Client: How can a binder cover a surface where leucines and aromatic rings lie among charged side chains, shielding the oily groups without stranding the charges? My target is a hemerythrin-like metal-binding protein from Cyanophyceae.

Target sequence: MAIAYWRDEYCTGHQQVDQEHQTLFTLVNTLHDAMIQQADHATLITLLDTLANHTVQHFQSEEELMVAARYPDYARHKQSHDRLKTKVNNLLSQFNCQEIQISLELTEFLTEWLSHHIKGEDQKMIQFFHTQSPLQSSSMVSV

Starting minibinder, 82 residues: GRYNFILRPRQVGDLTVAAVLKIVIPEEKYDKDGGTATITVDILDKDGNVLDTVVKSGEFNDNDEAFDTAFALRDRVVAALQ

The two are predicted to dock like this:
Amino acid sequence: MAIAYWRDEYCTGHQQVDQEHQTLFTLVNTLHDAMIQQADHATLITLLDTLANHTVQHFQSEEELMVAARYPDYARHKQSHDRLKTKVNNLLSQFNCQEIQISLELTEFLTEWLSHHIKGEDQKMIQFFHTQSPLQSSSMVSV
Amino acid sequence: GRYNFILRPRQVGDLTVAAVLKIVIPEEKYDKDGGTATITVDILDKDGNVLDTVVKSGEFNDNDEAFDTAFALRDRVVAALQ
């Protein structure tokens, strides 16, 4: 059962960013389903590590876009990325050494965080990119 | 949102020290750090009966602080039983 459904309100209009967001939601759903089906520890570690790696790659992709566009709120947006990366890495470490049990609350948290980040900071980032695009300024104006 | 994390239990003789960390993060802090934590540490006998409970609540500035506090409280209860 999926807990992170893709919705039209998540669409930023940027093809690369939207595909990467959909991939993250898919990975969260895969982890959630594995927990519901009581997958073993090694399976849950592999899925969480896969999610962590894709999160790092996605955040790096966004950060490169922000640098290239000279996005004014880059530092604050990157700080948000760094906080989530740290949270996920710490949970992975604690689960890997069996100091905590991963629970359904983790996938609920990740889903809520992704939704908030995409609808807020990522939408704001993409709107700034559109103001800088030559194609956007010449072809999108119609009155 | 509210999140429960079950910490690895510890054994002291026939007793089990079982801890749960409950984190509450308000919606405005999802992409920041901070929230409130409630740590519940139960001392269980060999039959699973709760003999005593220690509860600590507080605010935290980042999630690592909440986890570190929870592990420290569990381990302090373990030390007190030894």
């Amino acid at each position: 059962m999926a807990i992170a459904y893709w919705r039209d309100e998540y669409c930023t209009g940027h093809q690369q960013v939207d595909q990467e967001h959909q991939t993250l939601f898919t990975l969260v759903n895969t982890l959630h389903d594995a927990m519901i089906q009581q997958a073993d520890h090694a399976t849950l570690i592999t899925l969480l590590d896969t999610l962590a790696n894709h999160t790092v790659q996605h955040f790096q992709s966004e950060e490169e876009l922000m640098v290239a566009a000279r996005y004014p709120d880059y530092a604050r947006h990157k700080q948000s990325h760094d906080r989530l990366k740290t949270k996920v890495n710490n949970l992975l470490s604690q689960f890997n050494c069996q100091e905590i049990q991963i629970s359904l609350e983790l996938t609920e948290f990740l889903t809520e965080w992704l939704s908030h980040h995409i609808k807020g900071e990522d939408q704001k980032m993409i709107q700034f990119f559109h103001t800088q695009s030559p194609l956007q300024s010449s072809s999108m104006v119609s009155v | 949102g509210r999140y429960n994390f079950i910490l690895r239990p510890r054994q002291v003789g026939d007793l089990t020290v079982a801890a749960v960390l409950k984190i509450v993060i308000p919606e405005e802090k999802y992409d920041k750090d901070g929230g409130t934590a409630t740590i519940t540490v139960d001392i269980l006998d060999k039959d699973g009966n709760v003999l005593d409970t220690v509860v600590k609540s507080g605010e935290f500035n980042d999630n690592d602080e909440a986890f570190d506090t929870a592990f420290a409280l569990r381990d302090r209860v373990v030390a007190a039983l030894q």

Consultant: Every structure and binding effect here is computed, not measured. Each trial is compared with the reference, the best design so far. Mutated residues always belong to the binder, and the partners they touch to the target.

Client: The first trial makes two loop mutations, Tyr30 to Asp and Asp33 to Phe. Tyr30 lies against target Glu112, Trp113 and His116, while Asp33 forms a salt bridge with Arg83.

Consultant: Predicted affinity decreases, and no reliable pose emerges. Plausibly, an acid is unwelcome beside Glu112, and phenylalanine cannot balance the arginine's charge.

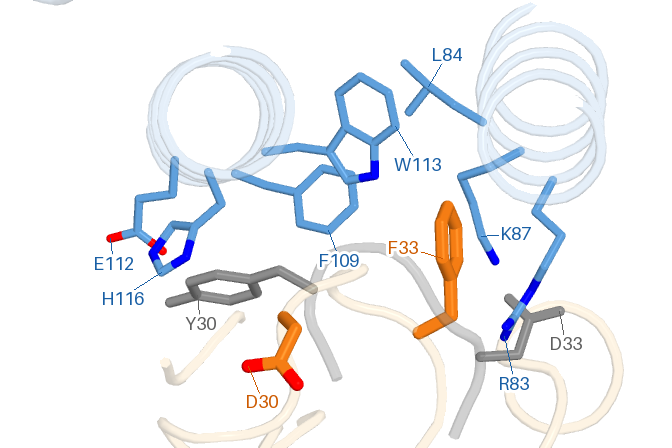
Tyr30 to Asp and Asp33 to Phe near target Arg83, Glu112 and Trp113, with old side chains gray, new ones orange and target residues blue. Dashes in these pictures mark polar contacts in a single prediction; only those that persist from model to model count as bonds in the text.

Client: What about Ile6 to Phe, Phe67 to Met and Phe71 to Tyr? Ile6, on the first strand, pairs backbones with target Gln101. On the helix, Phe67 touches Leu91 and Ile100, and Phe71 touches Gln94 and Glu99.

Consultant: The modelled interaction gets weaker. The binder's placement is uncertain, so disturbed helix packing is only a guess.

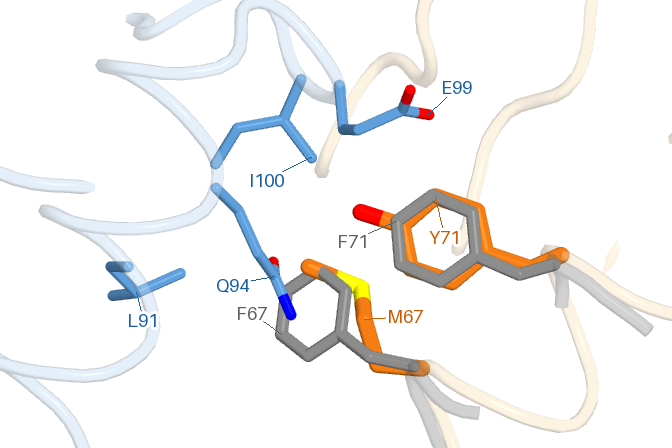
Phe67 to Met and Phe71 to Tyr near target Leu91, Gln94, Glu99 and Ile100.

Client: Next come Gly1 to Ala, Tyr3 to Asn and Glu27 to Arg. Gly1 grazes target Glu112. Strand residue Tyr3 hydrogen-bonds to that acid and covers Glu105 and Phe109, while loop residue Glu27 rests on His116.

Consultant: This is predicted to be damaging. There is no dependable structure to inspect, but asparagine is probably too small to replace the ring over Phe109.

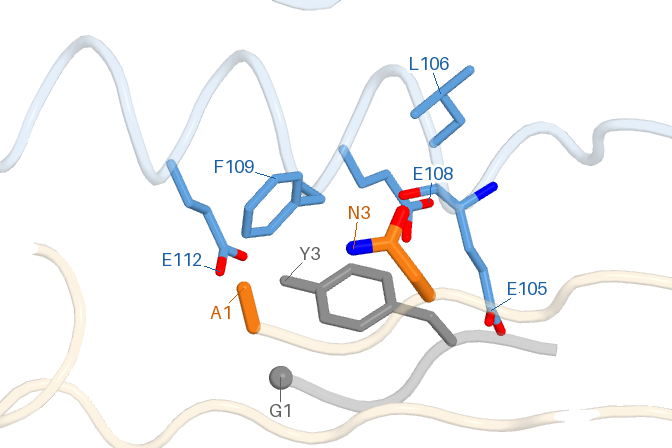
Tyr3 to Asn and Gly1 to Ala near target Glu105, Phe109 and Glu112.

Client: And Ile6 to Tyr with Glu65 to Asp? Ile6's side chain leans on target Gln101; Glu65, on the helix, has no steady partner.

Consultant: Both together are predicted to be tolerated, with little change, and the reference stays. Tyr6 loses the packing but keeps the backbone hydrogen bond, suggesting that the main chain matters more here.

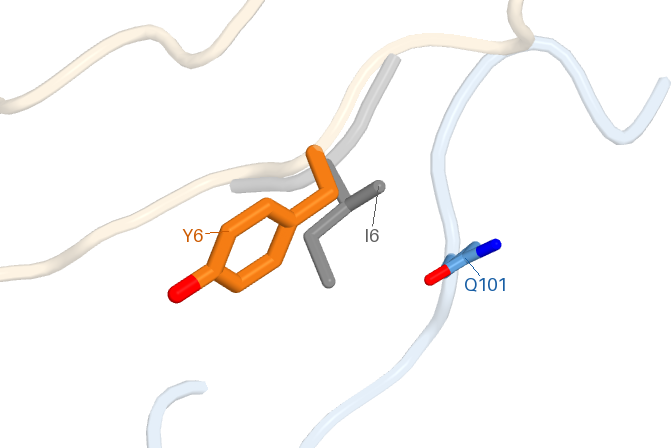
Ile6 to Tyr beside target Gln101.

Client: How do Asp31 to Gln, Asn63 to Phe and Phe71 to Lys fare? Loop residue Asp31 bonds through its backbone to target Ser80 and sits near the like charge of Glu121. Helix residue Asn63 touches Lys87, and Phe71 meets Gln94 and Glu99.

Consultant: Predicted affinity increases greatly, making this the reference. Gln31 lies against Trp113, His117 and Glu121, hydrogen-bonding to His117 and the Trp113 backbone. Phe63 extends to Leu91 and Phe109, while Lys71 keeps only Glu99. Relieved repulsion and better hydrophobic burial may both contribute.

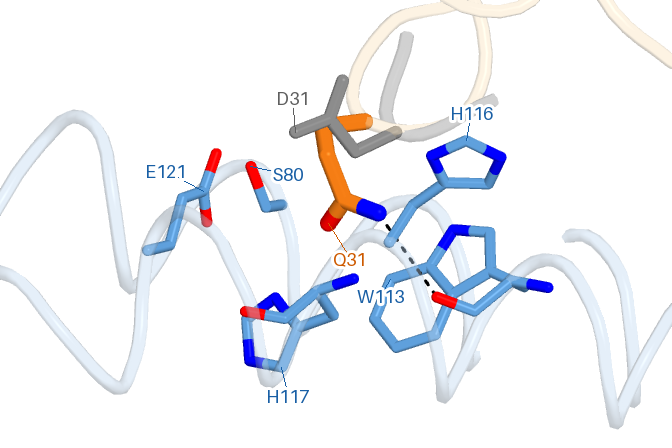
Asp31 to Gln near target Ser80, Trp113, His117 and Glu121.

Client: Then Arg8 to Leu, Gln31 to Asn and Phe63 to Trp? Loop residue Arg8 has a salt bridge and a backbone bond to target Glu99; the others make the contacts you just described.

Consultant: The modelled interaction gets much weaker. Leu8 keeps the backbone bond without the bridge. Asn31 bonds to Glu121 but loses Trp113 and His117, and Trp63 finds no new partners. The missing charge and shorter amide are possible causes.

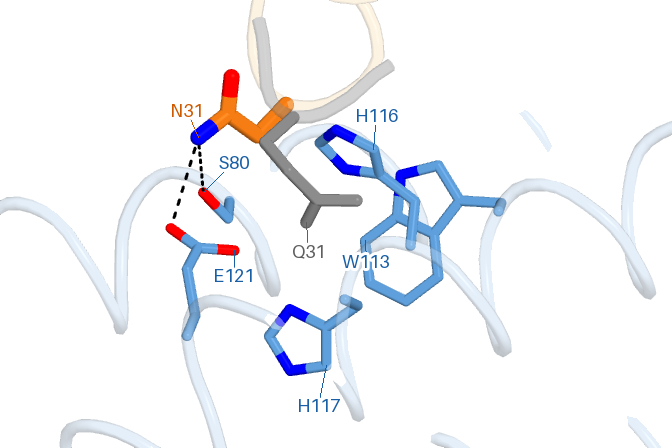
Gln31 to Asn near target Trp113, His117 and Glu121.

Client: Consider Tyr3 to Lys, Ile6 to Ser and Asp64 to Tyr. Tyr3 spans target Glu105, Glu108, Phe109 and Glu112, Ile6 pairs with Gln101, and helix residue Asp64 hydrogen-bonds to Asn90.

Consultant: Predicted affinity decreases sharply, leaving no trustworthy pose. Lysine might seem suited to those acids, but perhaps it cannot substitute for a flat ring. The other mutations could also be responsible.

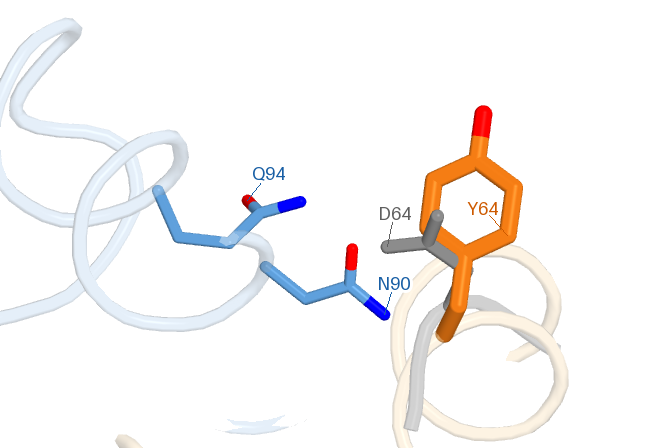
Asp64 to Tyr, laid onto the earlier design's pose, near target Asn90 and Gln94.

Client: What of Phe5 to Trp, Gln31 to Asp and Lys71 to Phe? Strand residue Phe5 touches target Leu91, Gln31 bonds to Trp113 and His117, and Lys71 contacts Glu99.

Consultant: The set is predicted to be advantageous and becomes the reference. Trp5 spreads over Leu91, Phe95, Ile100 and Leu106, and Phe71 over Gln94, Glu99 and Ile100. Asp31 hydrogen-bonds to His116 and His117, though it again neighbours Glu121. Broader nonpolar contact may outweigh that repulsion.

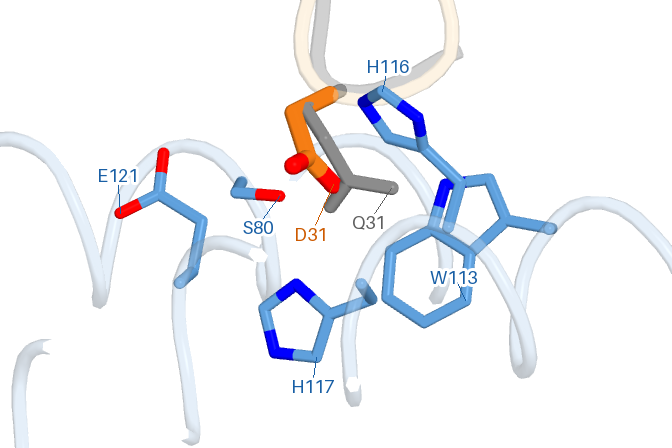
Gln31 to Asp near target His116, His117 and Glu121.

Client: Now Gly1 to Pro, Ile6 to Val and Phe67 to Asp. Gly1 hardly reaches target Glu112, Ile6 lies along Gln101, and Phe67 covers Leu91 and Ile100.

Consultant: These are predicted to be very damaging, and the binding geometry is unresolved. Placing a carboxylate against two oily side chains is the likeliest problem, since it would shed water without gaining a partner.

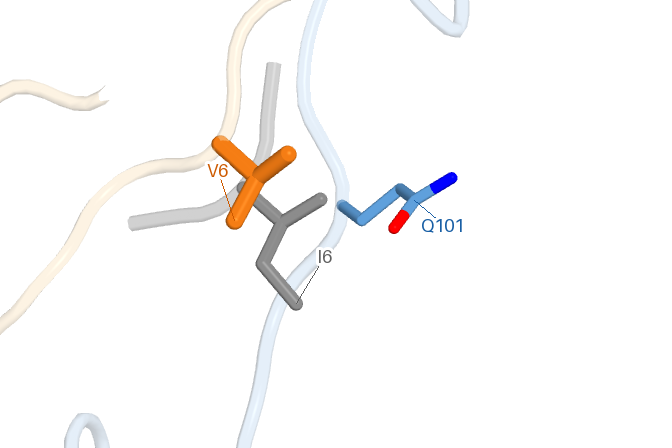
Ile6 to Val beside target Gln101.

Client: What happens with Asp33 to Glu and Phe67 to Met? Asp33 now bridges to target Arg83 and Lys87, and Phe67 still covers Leu91 and Ile100.

Consultant: Predicted affinity decreases steeply. Glu33 preserves the bridges, but Met67 loses Leu91, and binder Phe63 loses Phe109. That points toward poorer hydrophobic packing, although the longer acid may share the blame.

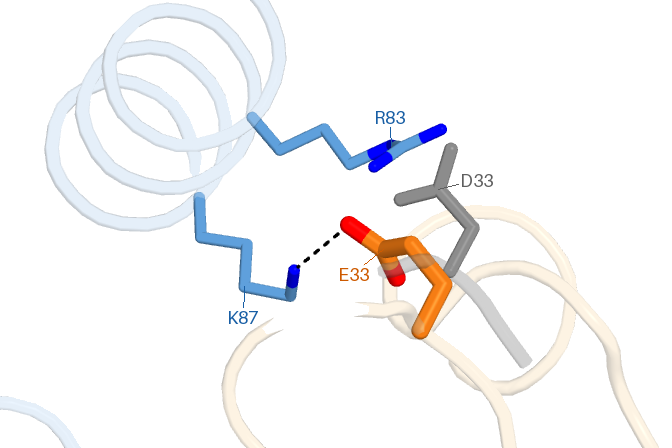
Asp33 to Glu near target Arg83 and Lys87.

Client: And Ile6 to His, Glu27 to Asn and Lys32 to Phe? Ile6 rests on target Gln101, Glu27's backbone bonds to His116, and loop residue Lys32 just brushes Arg83 and Lys87.

Consultant: Here the modelled interaction gets far weaker. The backbone bonds at 6 and 27 survive, and Phe32 only skims Lys87. Elsewhere, binder Tyr3 loses Glu112 and Trp5 loses Phe95, while the loop gains contacts. These mixed shifts offer no clear explanation.

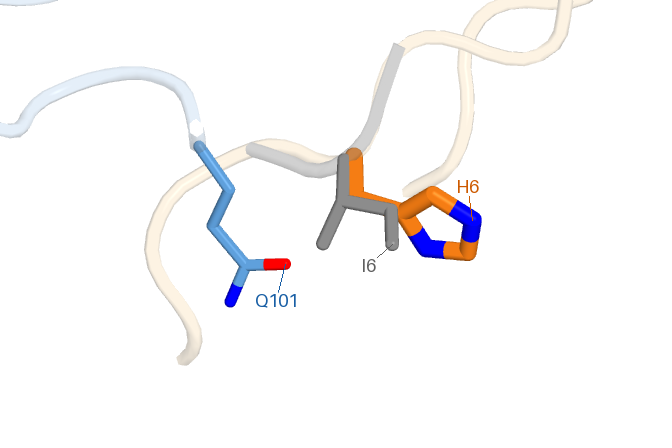
Ile6 to His beside target Gln101.

Client: Another trial pairs Asp31 to Gln with Asp64 to Lys. Asp31 bonds to target His116 and His117 near Glu121, and Asp64 bonds to Asn90.

Consultant: The modelled interaction gets stronger, so both mutations enter the reference. Gln31 regains Trp113 and keeps a bond to His117, while Lys64 scarcely meets Asn90. Removing negative charge near Glu121 plausibly helps, but its effect cannot be separated from the charge reversal at 64.

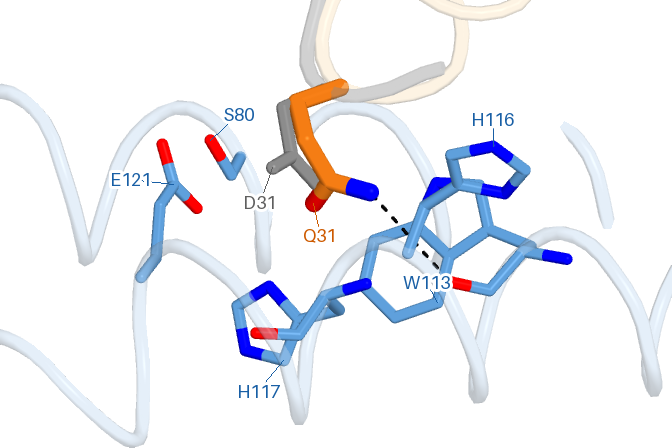
Asp31 to Gln near target Trp113, His116, His117 and Glu121.

Client: How about Gln31 to His, Phe63 to Gln and Val78 to Ala? Gln31 sits against target Trp113, His117 and Glu121, and Phe63 against Lys87, Leu91 and Phe109. Helix residue Val78 has no lasting target contact.

Consultant: A large decrease in predicted affinity follows. His31 remains well surrounded, but Gln63 retains only Lys87. Losing the ring over Leu91 and Phe109 probably matters, and Ala78 might loosen the binder's own fold.

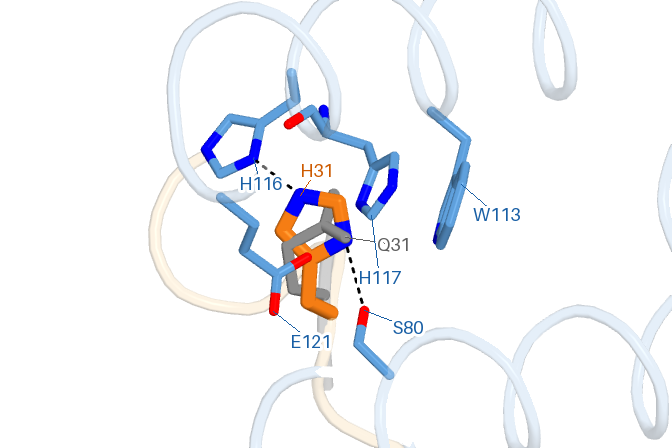
Gln31 to His near target Ser80, Trp113, His116 and His117.

Client: What do Leu7 to Tyr and Arg10 to Tyr do? Leu7, on the first strand, touches target Ile100; Arg10, on the second, forms a salt bridge with Glu99.

Consultant: The pair is predicted to be highly damaging. Tyr7 still meets Ile100, but Tyr10 has no stable partner, and packing by binder Ile6, Arg8 and Phe71 thins. The lost charge pair or the extra bulk at 7 could explain it.

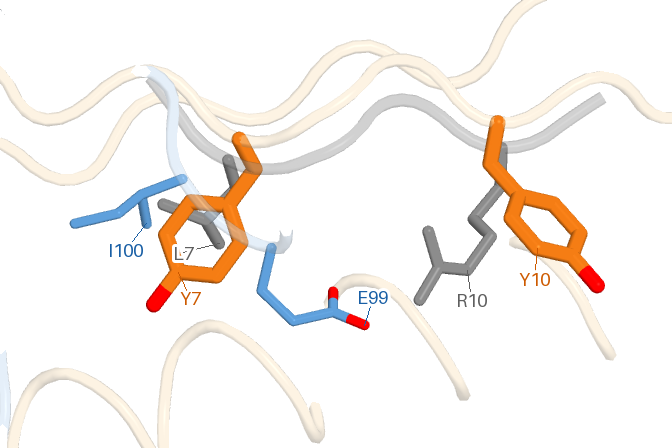
Leu7 to Tyr and Arg10 to Tyr near target Glu99 and Ile100.

Client: Take Tyr30 to Ile, Phe63 to Asp and Phe71 to Thr. Tyr30 contacts target Phe109, Glu112, Trp113 and His116. Phe63 covers Lys87, Leu91 and Phe109, and Phe71 covers Gln94 and Glu99.

Consultant: Predicted affinity decreases greatly. Ile30 keeps the same partners, Thr71 loses steady contact, and Asp63 exchanges its packing for a salt bridge with Lys87. That bridge apparently cannot repay the loss of the aromatic rings.

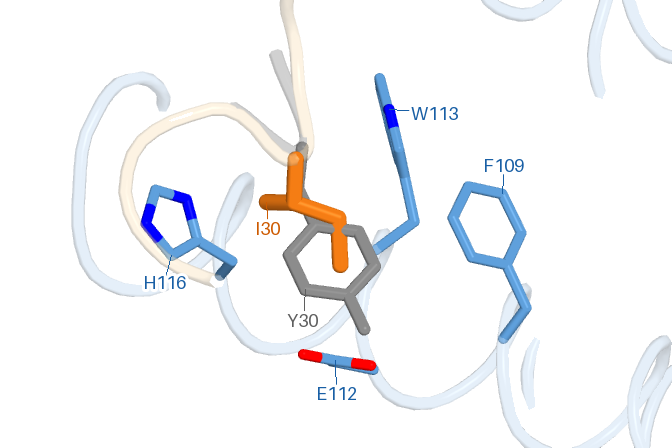
Tyr30 to Ile near target Phe109, Glu112, Trp113 and His116.

Client: And Trp5 to Phe, Ile6 to Thr and Gln31 to Leu? Trp5 now touches target Leu91 and Leu106, Ile6 lies along Gln101, and Gln31 hydrogen-bonds to His117.

Consultant: The modelled interaction gets weaker. Phe5 loses Leu106, Thr6 keeps only its backbone bond, and Leu31 fits among similar neighbours without bonding to His117. The smaller ring and missing polar bond may each cost something.

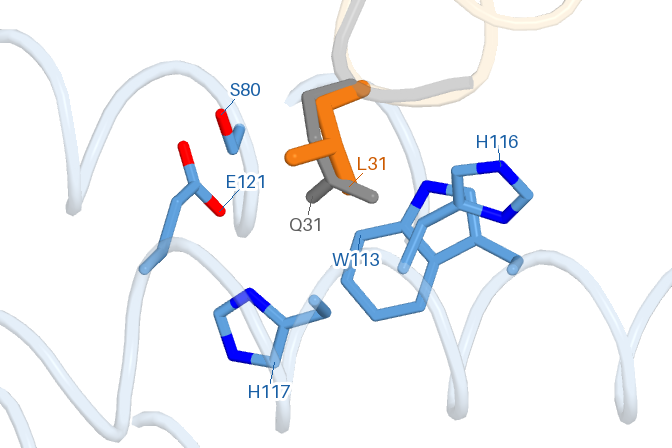
Gln31 to Leu near target Trp113, His117 and Glu121.

Client: Which design comes out best overall?

Consultant: The one carrying Phe5 to Trp, Asp31 to Gln, Asn63 to Phe and Asp64 to Lys. Its predicted affinity is far above the start's, and its interface is modelled with confidence.

Final sequence: GRYNWILRPRQVGDLTVAAVLKIVIPEEKYQKDGGTATITVDILDKDGNVLDTVVKSGEFNDFKEAFDTAFALRDRVVAALQ

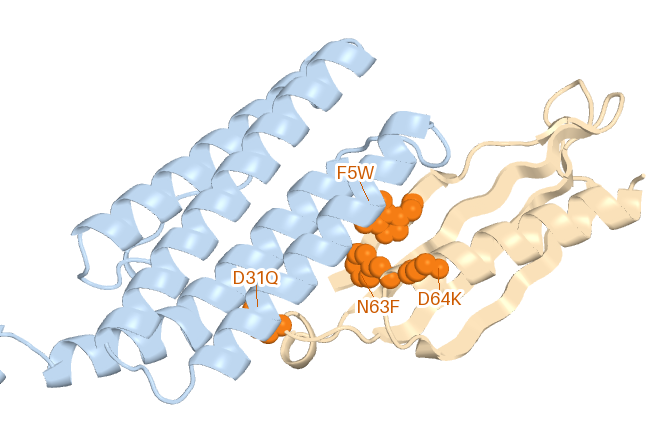
The final complex, with the target pale blue, the binder pale orange and side chains that differ from the start as orange spheres.

Client: So what does this target want from a binder?

Consultant: The predictions favor aromatic cover around target Leu91, with binder Trp5 also reaching Leu106, Phe63 reaching Phe109 and Phe67 reaching Ile100. Binder Tyr3, Tyr30 and Phe71 extend that cover. Alongside, they favor backbone pairing from positions 6 and 8 to target Gln101 and Glu99, arginines at 8, 10 and 74 near Glu99, and Asp33 facing Arg83 and Lys87. At 31, glutamine seems a good fit, bonding to His117 without placing an acid beside Glu121, though aspartate also appears in an improved design.

Because the mutations come in groups, these preferences are inferences. Still, the predictions argue against polar replacements for the rings at 3, 63 and 67, against methionine at 67, and against removing the arginines near target Glu99.